# Varying an antibody against an S4 domain protein

The target is an RNA-binding S4 domain-containing protein from Sphingomonadales.

Target sequence: MSSGGSGESQRVDKFLWFSRLTKTRGEAQALAESRRLRIDGRVVSRPSALVRPGSVLAFTRFGKVRIVRVDILPTRRGSATDSQLLYSDLTQD

Starting antibody Fv, with heavy (HC) and light (LC) chains each numbered sequentially: VH: EVQLVQSGAEVKKPGESLKISCKGSGYTFTNFWIGWVRQMPGKGLEWMGMINPGDSDTRYSPSFQGQVTISADKSITTAYLQWSSLKASDTAMYYCARSRTPLFIGENVPWGQGTLVTVSS VL: DIVMTQTPLSSPVTLGQPASISCRSSQSAKGDYGNGKYSWLQQRPGQPPRLLIYKNSLRASGVPDRFSGSGAGTDFTLKISRVEAEDVGVYYCMQAGDDPITFGGGTKVEIK

In silico complex, binder last:
């Protein structure tokens, strides 16, 4: 299910920041560098690791595990409402 | 499993009050929005409004503002739709639906089975 | 309110043949990712609606791949590649790009 615009992949730190899954890009970079982030089940250590539509991200933030599937790659940090369209929340409640 | 179970069919007269319910189970009730949709006999779907039971944020479509009250009781994981004075034009099927977002867009948006309300003299 | 106009109103289809349903919105969705604010619902006879396609082209859980959505701007299409008996029902497009959420008038798919 590709919905790509100009790019087919995006750095995970940009995606987390643009989608508002983190408040800052630095927080997203710290998640990756501290090995608190998985992409498709693999722990990553570099903020430059790539995601694509269909990539599954798992990370812990504020003591809670979040699992999301990337749906749309953004080109900028949008509104809080629009950012929710960029991913599907797969976290079990 | 996630379920939204609505209260049973109602037959009412104009001017009577009514409160119908949508009970959620199988999930954390306060993490999701509950929306209400009207379907008049033989007609399409109309969005009525929604509530976030976690903080009681309640939003109405303009044509239903002041016409109905949407509420929730998180202690029994139930959302409500109520009228203080029914009209014959309130005859319809009423559905509830659950969504993590107020856009009701997502991989899983379950719906209740519907409550038929008939208002006639 | 955004008006969603569906065509056709009725789509009698021979079993196994394709069906195509069009939806036009009266204005583009506001904000970024406007195509992602359009969805399709299915309502089988006697059943509640169910989400079929969301974010323009993503299938909801359990929806078979014979259903596909596409479109851009104000023009959106739902396609059923080969209609099966279980696909009989009414299909609605939905927009969530501007308040209130609105639906198209519905398209009845039936086997002829």
């Amino acid at each position: 299910m590709s919905s790509g615009g100009s790019g087919e992949s995006q750095r995970v730190d940009k995606f987390l920041w643009f989608s508002r899954l983190t408040k800052t890009r630095g927080e997203a970079q710290a998640l990756a560098e501290s090995r608190r982030l998985r992409i498709d089940g693999r722990v990553v250590s570099r903020p430059s690791a790539l995601v694509r539509p269909g990539s599954v991200l798992a990370f812990t933030r504020f003591g809670k595990v979040r699992i999301v599937r990337v749906d749309i790659l953004p080109t900028r940090r949008g509104s809080a409402t629009d950012s929710q369209l960029l991913y599907s929340d797969l976290t079990q409640d | 499993e996630v379920q939204l179970v609505q209260s049973g069919a109602e037959v009412k007269k104009p001017g009577e009050s009514l409160k119908i319910s949508c009970k959620g189970s199988g999930y954390t009730f306060t993490n999701f929005w509950i929306g209400w949709v009207r379907q008049m006999p033989g007609k399409g779907l109309e969005w009525m409004g929604m509530i976030n039971p976690g903080d009681s944020d309640t939003r109405y479509s303009p044509s239903f503002q002041g016409q109905v009250t949407i509420s929730a009781d998180k202690s029994i994981t139930t959302a409500y739709l109520q009228w203080s004075s029914l009209k014959a034009s309130d005859t319809a099927m009423y559905y509830c639906a659950r969504s993590r977002t107020p856009l009701f867009i997502g991989e899983n948006v379950p719906w209740g089975q519907g409550t038929l309300v008939t208002v006639s003299s | 309110d955004i008006v969603m106009t569906q065509t056709p109103l009725s789509s009698p289809v021979t079993l196994g043949q394709p069906a195509s349903i069009s939806c036009r919105s009266s204005q583009s969705a506001k904000g970024d990712y406007g195509n992602g604010k359009y969805s399709w619902l299915q309502q089988r006879p006697g059943q509640p609606p169910r989400l079929l396609i969301y974010k323009n082209s993503l299938r909801a859980s359990g929806v078979p791949d014979r259903f596909s959505g596409s479109g851009a701007g104000t023009d959106f299409t739902l396609k059923i590649s080969r209609v099966e008996a279980e696909d009989v029902g009414v299909y609605y497009c939905m927009q969530a790009g501007d308040d209130p959420i609105t639906f198209g008038g519905g398209t009845k798919v039936e086997i002829k």

Every structure and binding verdict here is a computed prediction, not a measurement.

## 1. What does HC N31->Y + HC R100->K + LC R59->W do?

Result: By the model, this candidate is about as likely to bind as the start, which stays in place.

In CDR-H3, lysine at HC 100 still rests against target D89 but lacks arginine's salt bridge to target D93. The CDR-H1 tyrosine grazes target K64 and Q92 where asparagine grazed D93, and the CDR-L2 tryptophan drops a faint contact with target M1. The salt bridge seems dispensable in this combination.

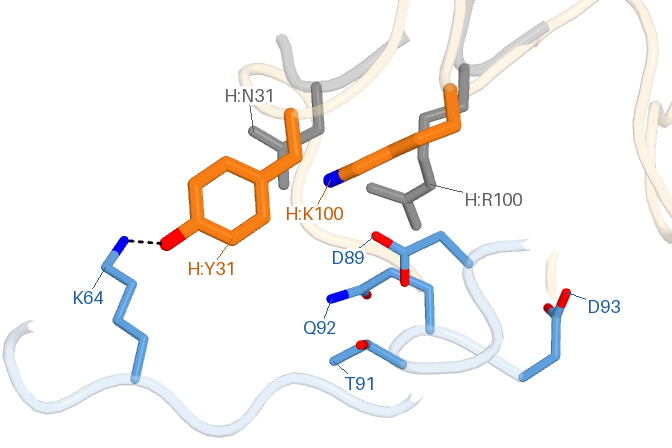
HC R100->K and HC N31->Y, with old side chains gray, new ones orange, and target residues including K64, D89 and D93 blue. Dashes in these pictures mark polar contacts in a single prediction; some don't hold up in repeat predictions, and the text doesn't count them.

## 2. How does HC R100->N + LC Y33->H + LC K55->L fare?

Result: The model rates it less likely to bind than the start.

LC Y33 in CDR-L1 normally lies against target I72, P74, D82 and L86. LC K55 in CDR-L2 pairs with target D71 and hydrogen-bonds to the backbone of target L85 and Y87, which leucine's side chain cannot do. HC 100 also loses its charge. Any of these changes could matter, and the candidate has no reliable pose to distinguish them.

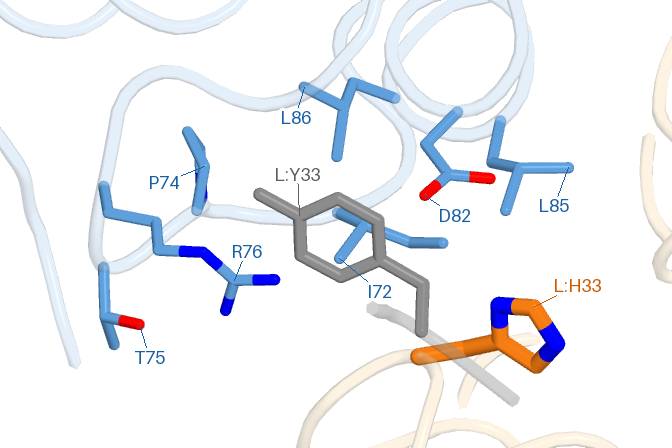
LC Y33->H near target I72, P74, D82 and L86.

## 3. What about HC L103->Q + LC K55->W?

Result: Binding is predicted to be less likely than for the start.

Glutamine puts a polar group where HC L103, in CDR-H3, sits against target T81 and L85. Tryptophan removes the charge that LC K55 offers target D71 and adds a bulky ring. Both are plausible costs, though the new contacts are uncertain.

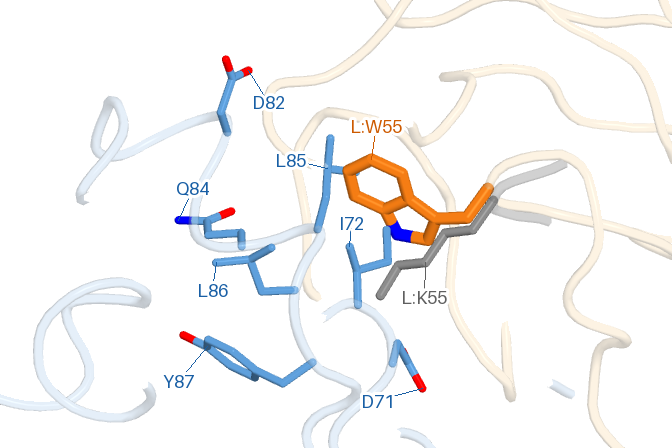
LC K55->W, laid onto the earlier design's pose, beside target D71, L85 and Y87.

## 4. What follows from HC P102->G + LC K37->R?

Result: This pair is less likely to bind than the start, by the model.

LC K37 in CDR-L1 forms a salt bridge with target D82 and leans on target L85. Arginine keeps the charge but has a broader tip. HC P102 only brushes target Q84, yet glycine could loosen CDR-H3. Without a trustworthy pose, both explanations remain guesses.

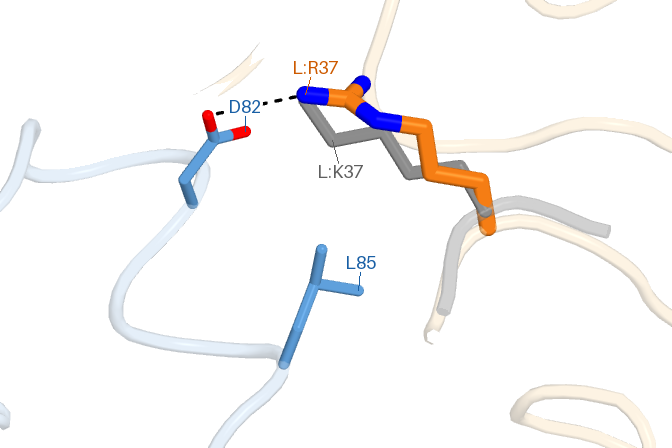
LC K37->R with target D82 and L85.

## 5. How does HC T101->L + LC K55->T compare?

Result: The model finds it less likely to bind than the start.

Leucine replaces a small polar CDR-H3 residue lying against target Q84. Threonine is uncharged and probably too short to reproduce the bonds from LC K55 to target D71 and the nearby backbone. The pose is unresolved. Every candidate replacing this lysine has fallen behind, though always with other replacements alongside.

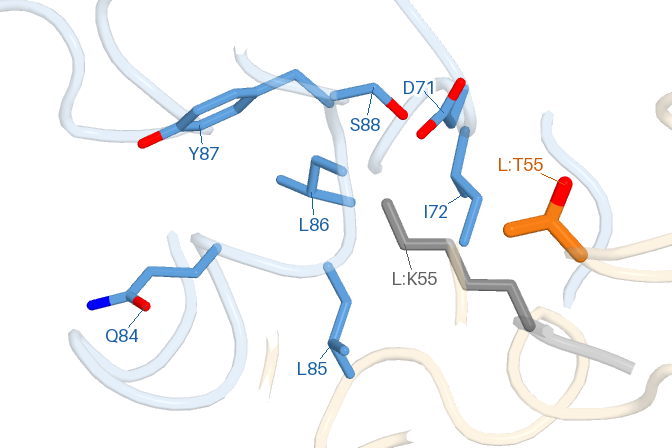
LC K55->T near target D71, L85 and Y87.

## 6. What happens with HC R100->H + LC Y33->M + LC K37->W?

Result: Compared with the start, it is predicted to be less likely to bind.

The replacements remove the binder's salt-bridge partners for target D93 and D82, and exchange the aromatic ring beside target I72, P74 and L86 for a flexible chain. The model cannot place this antibody confidently, so the individual costs are unknown.

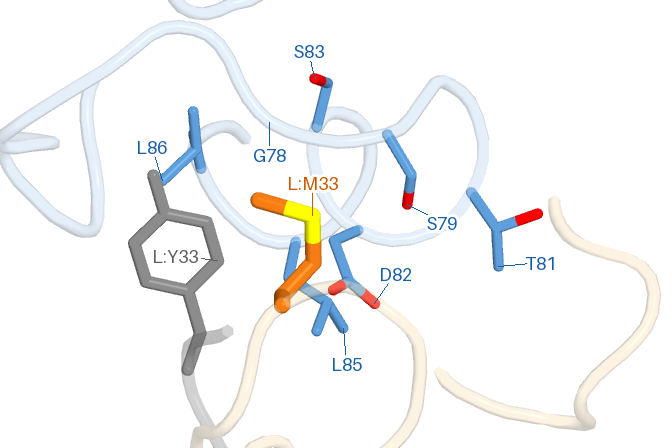
LC Y33->M, overlaid on the earlier design's pose, near target D82, L85 and L86.

## 7. What does LC D32->S + LC A96->P change?

Result: In the model, binding becomes less likely than for the start.

LC D32 in CDR-L1 pairs with target R76, and its backbone hydrogen-bonds to target D82. Serine would ease the repulsion from that nearby acid but forfeit the salt bridge. LC A96 makes no lasting target contact, so proline might act through the shape of CDR-L3. No dependable pose tests either idea.

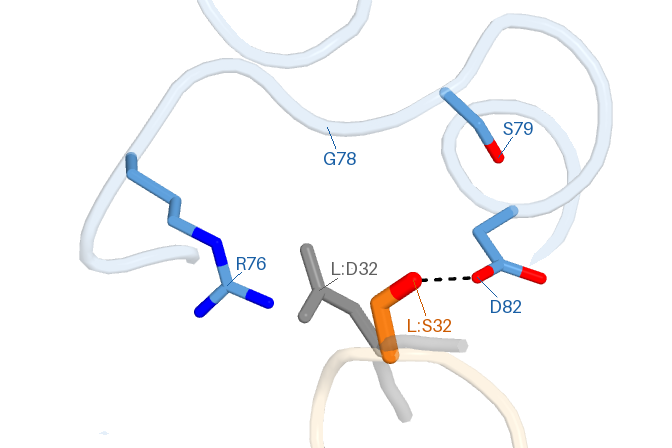
LC D32->S with target R76, G78, S79 and D82.

## 8. Where does HC L103->Y + LC Y33->F land?

Result: Its predicted chance of binding is about unchanged, and the start remains the best design so far.

Tyrosine at HC 103 keeps leucine's contacts with target T81 and L85 and adds a hydrogen bond to target D82. Phenylalanine at LC 33 still covers target P74, D82 and L86, trading I72 for G78. This suggests that the ring at LC 33 matters more than its hydroxyl.

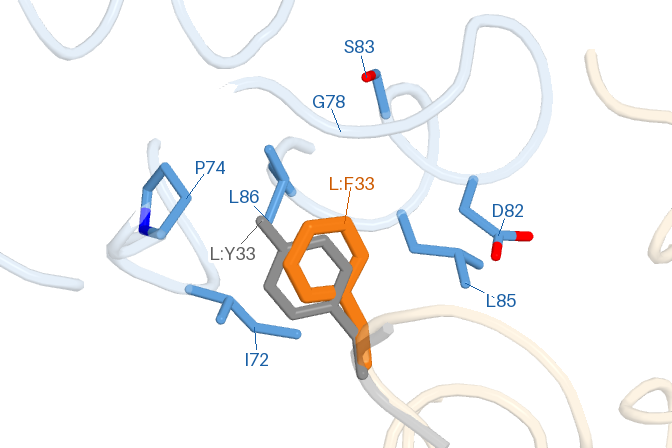
LC Y33->F among target I72, P74, G78, D82 and L86.

## 9. What comes of HC I105->M + LC Y54->W?

Result: The model judges it about as likely to bind as the start, so neither replacement is kept.

Methionine in CDR-H3 only skims target L85, where isoleucine fits closely. In the framework, tryptophan exchanges tyrosine's hydrogen bond to target R69 for packing against target S88. LC K55 and LC L58 also stop packing against target D71. The contacts do not fully explain why these losses cost so little.

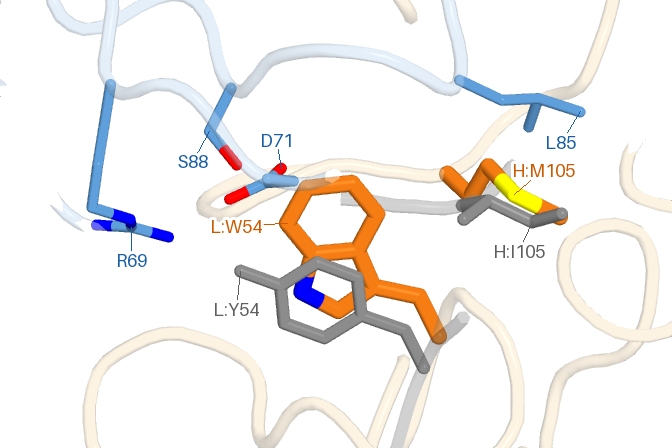
LC Y54->W and HC I105->M with target R69, D71, L85 and S88.

## 10. How does HC F32->Y + HC T101->N fare?

Result: By the model, it is far more likely to bind than the start and becomes the best design so far.

In CDR-H1, phenylalanine hardly reaches target D93, whereas tyrosine, with its added hydroxyl, hydrogen-bonds to it. HC T28 gains a backbone-to-backbone hydrogen bond with the same residue. Asparagine at HC 101 keeps threonine's contact with target Q84, while HC L103 eases off target L85. A firmer hold on the target's C-terminal end is a plausible explanation, but neither replacement is tested alone.

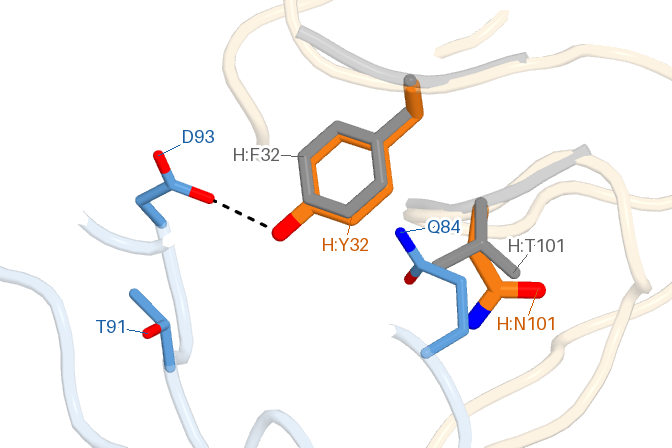
HC F32->Y and HC T101->N near target Q84, T91 and D93, with the old binder laid onto the new pose.

## 11. What about HC P102->I + LC G36->L?

Result: Binding is predicted to be more likely than for candidate 10, and both replacements carry forward.

Leucine gives CDR-L1 a hydrophobic side chain against target I72, where glycine merely brushed target L85. Isoleucine at HC 102 lightly meets target T81 and Q84, while proline had no stable contact. HC L103 shifts from target T81 to L85, which LC Y33 now also contacts. Better coverage of this hydrophobic patch may account for the gain.

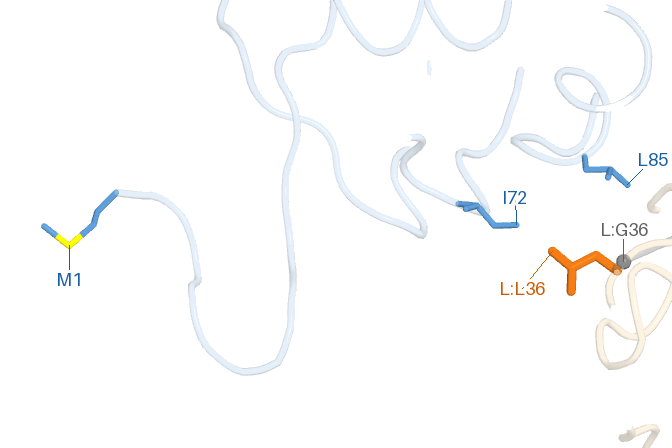
LC G36->L with target M1, I72 and L85.

## 12. What does HC T28->H + HC R100->H + HC L103->W do?

Result: The model makes this far less likely to bind than candidate 11.

Histidine at HC 28 still touches target D93 but loses the hydrogen bonds to it. At HC 100, the mostly neutral histidine gives up salt bridges to target D89 and D93. Tryptophan spreads across target T81, D82, Q84 and L85, where leucine covered only L85. That broader contact apparently cannot offset the lost polar bonds, and its bulk may carry its own cost.

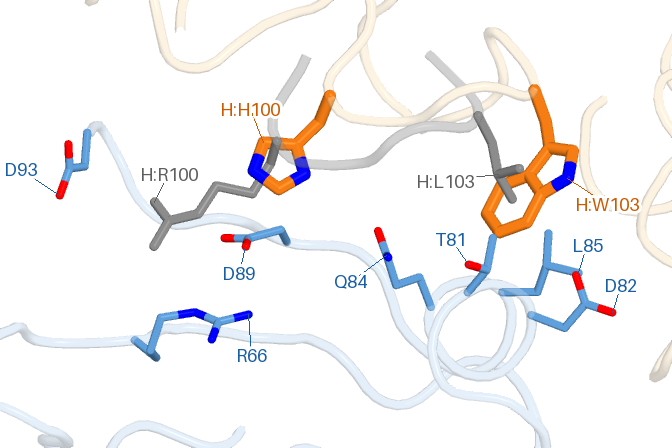
HC L103->W and HC R100->H near target T81, L85, D89 and D93.

## 13. How does LC D32->I + LC L36->E compare?

Result: Against candidate 11, predicted binding is far less likely.

Isoleucine rests on target R76 but cannot replace aspartate's salt bridge, and the backbone hydrogen bond to target D82 disappears. Glutamate loses leucine's contact with target I72 and finds no steady partner. Its negative charge may also be unwelcome on a target surface that includes D71 and D82.

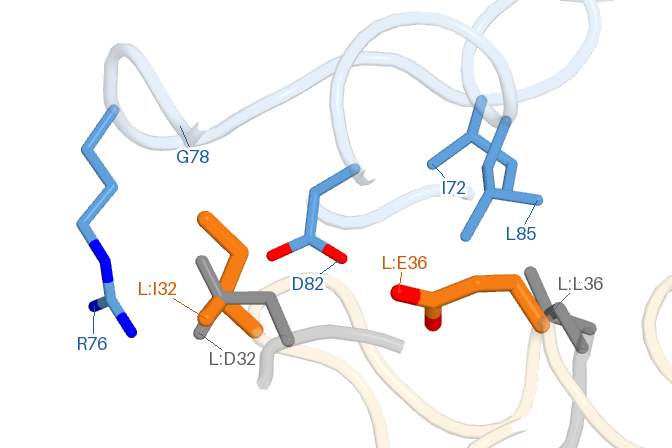
LC D32->I and LC L36->E near target I72, R76 and D82.

## 14. What happens with HC Y32->I + LC L58->N?

Result: It is less likely to bind than candidate 11, according to the model.

Isoleucine loses tyrosine's hydrogen bonds to target D93 and the backbone of target T91. Nearby HC T28 and HC N31 lose hydrogen bonds too. LC 58 in CDR-L2 only skirts target R69 and D71 with either side chain, so the weakened CDR-H1 network is the likelier cause.

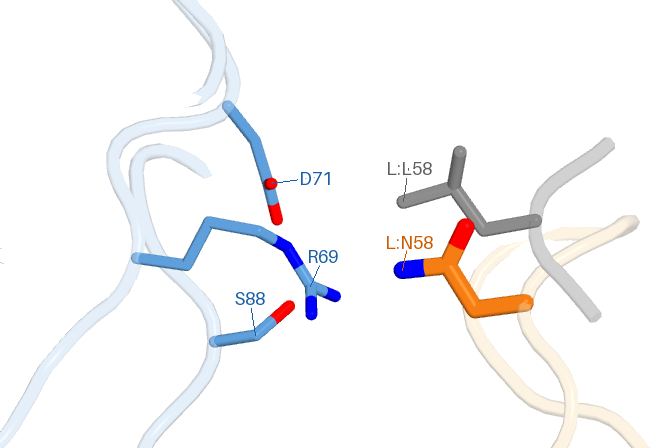
LC L58->N with target R69, D71 and S88.

## 15. What follows from HC L103->Q + LC K37->P?

Result: The prediction puts it far less likely to bind than candidate 11.

Both original side chains lie against target L85, and LC K37 also pairs with target D82. Glutamine is more polar than leucine, while proline removes the charge and constrains the CDR-L1 backbone. These changes probably undermine the grip on the target's helix, although no convincing pose emerges.

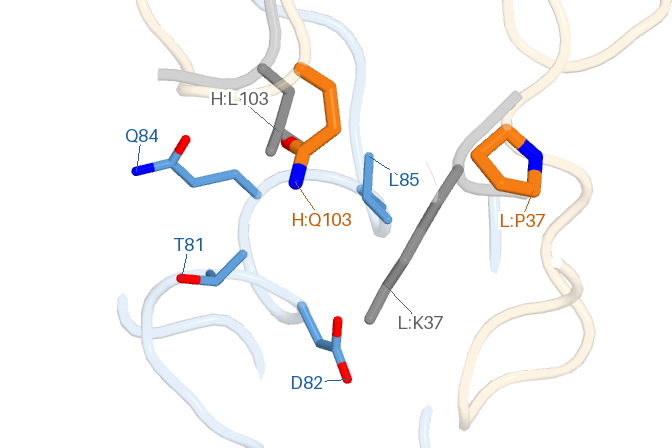
HC L103->Q and LC K37->P with target T81, D82, Q84 and L85.

## 16. Where does HC E107->P + LC G34->S + LC L36->S land?

Result: The model rates it more likely to bind than candidate 11, and all three replacements are kept.

In CDR-H3, proline gives up glutamate's salt bridge to target R69, keeps contact with target L90 and adds target S88. In CDR-L1, position 34 has no steady contact before or after, and serine at 36 only grazes target I72 and L85, so leucine's packing there is not essential. Proline may stabilize its loop, but the contacts alone do not explain the gain.

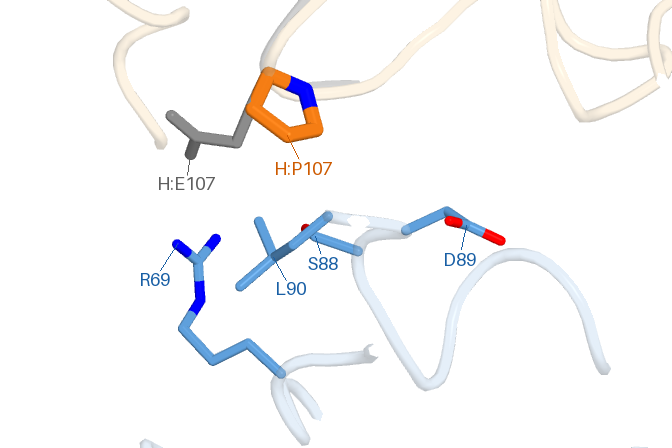
HC E107->P with target R69, S88, D89 and L90.

## The best design overall

Candidate 16 is predicted to be far more likely to bind than the start, with a confidently modelled interface. Relative to the start, it carries HC F32->Y + HC T101->N + HC P102->I + HC E107->P + LC G34->S + LC G36->S.

Final sequence: VH: EVQLVQSGAEVKKPGESLKISCKGSGYTFTNYWIGWVRQMPGKGLEWMGMINPGDSDTRYSPSFQGQVTISADKSITTAYLQWSSLKASDTAMYYCARSRNILFIGPNVPWGQGTLVTVSS VL: DIVMTQTPLSSPVTLGQPASISCRSSQSAKGDYSNSKYSWLQQRPGQPPRLLIYKNSLRASGVPDRFSGSGAGTDFTLKISRVEAEDVGVYYCMQAGDDPITFGGGTKVEIK

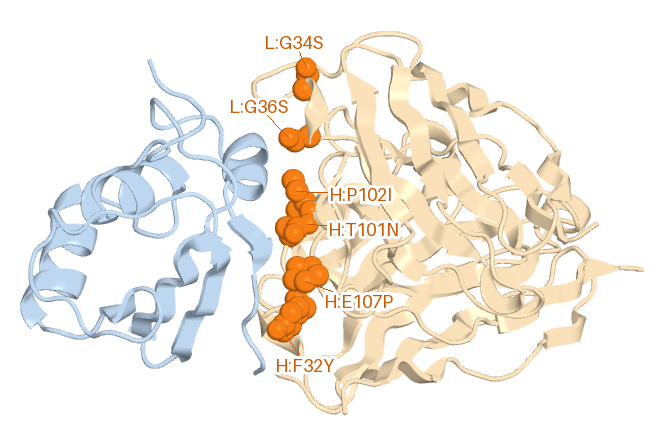
The final complex, with the target pale blue, the binder pale orange and side chains that differ from the start as orange spheres.

## What this target wants from a binder

The predictions favor hydrophobic cover around target L85 and L86, with an aromatic ring at LC 33 and leucine at HC 103, where tyrosine also appears tolerated. Complementary charges surround that patch: LC D32 for target R76, LC K37 for target D82, and LC K55 for target D71 and the nearby backbone.

At the target's C-terminal end, they favor hydrogen bonds from HC T28, HC N31 and HC Y32 to target D93, plus a positive side chain at HC 100 near target D89 and D93. HC N101, HC I102 and HC P107 add packing along target T81, Q84, S88 and L90, while LC Y54 hydrogen-bonds to target R69 and S88.

The predictions argue against replacing those three light-chain charges, removing the ring at LC 33 or stripping hydrogen bonds from CDR-H1. Not every salt bridge needs saving, since the best design does without the one to target R69. Because all replacements come in groups, each single-position preference remains an inference.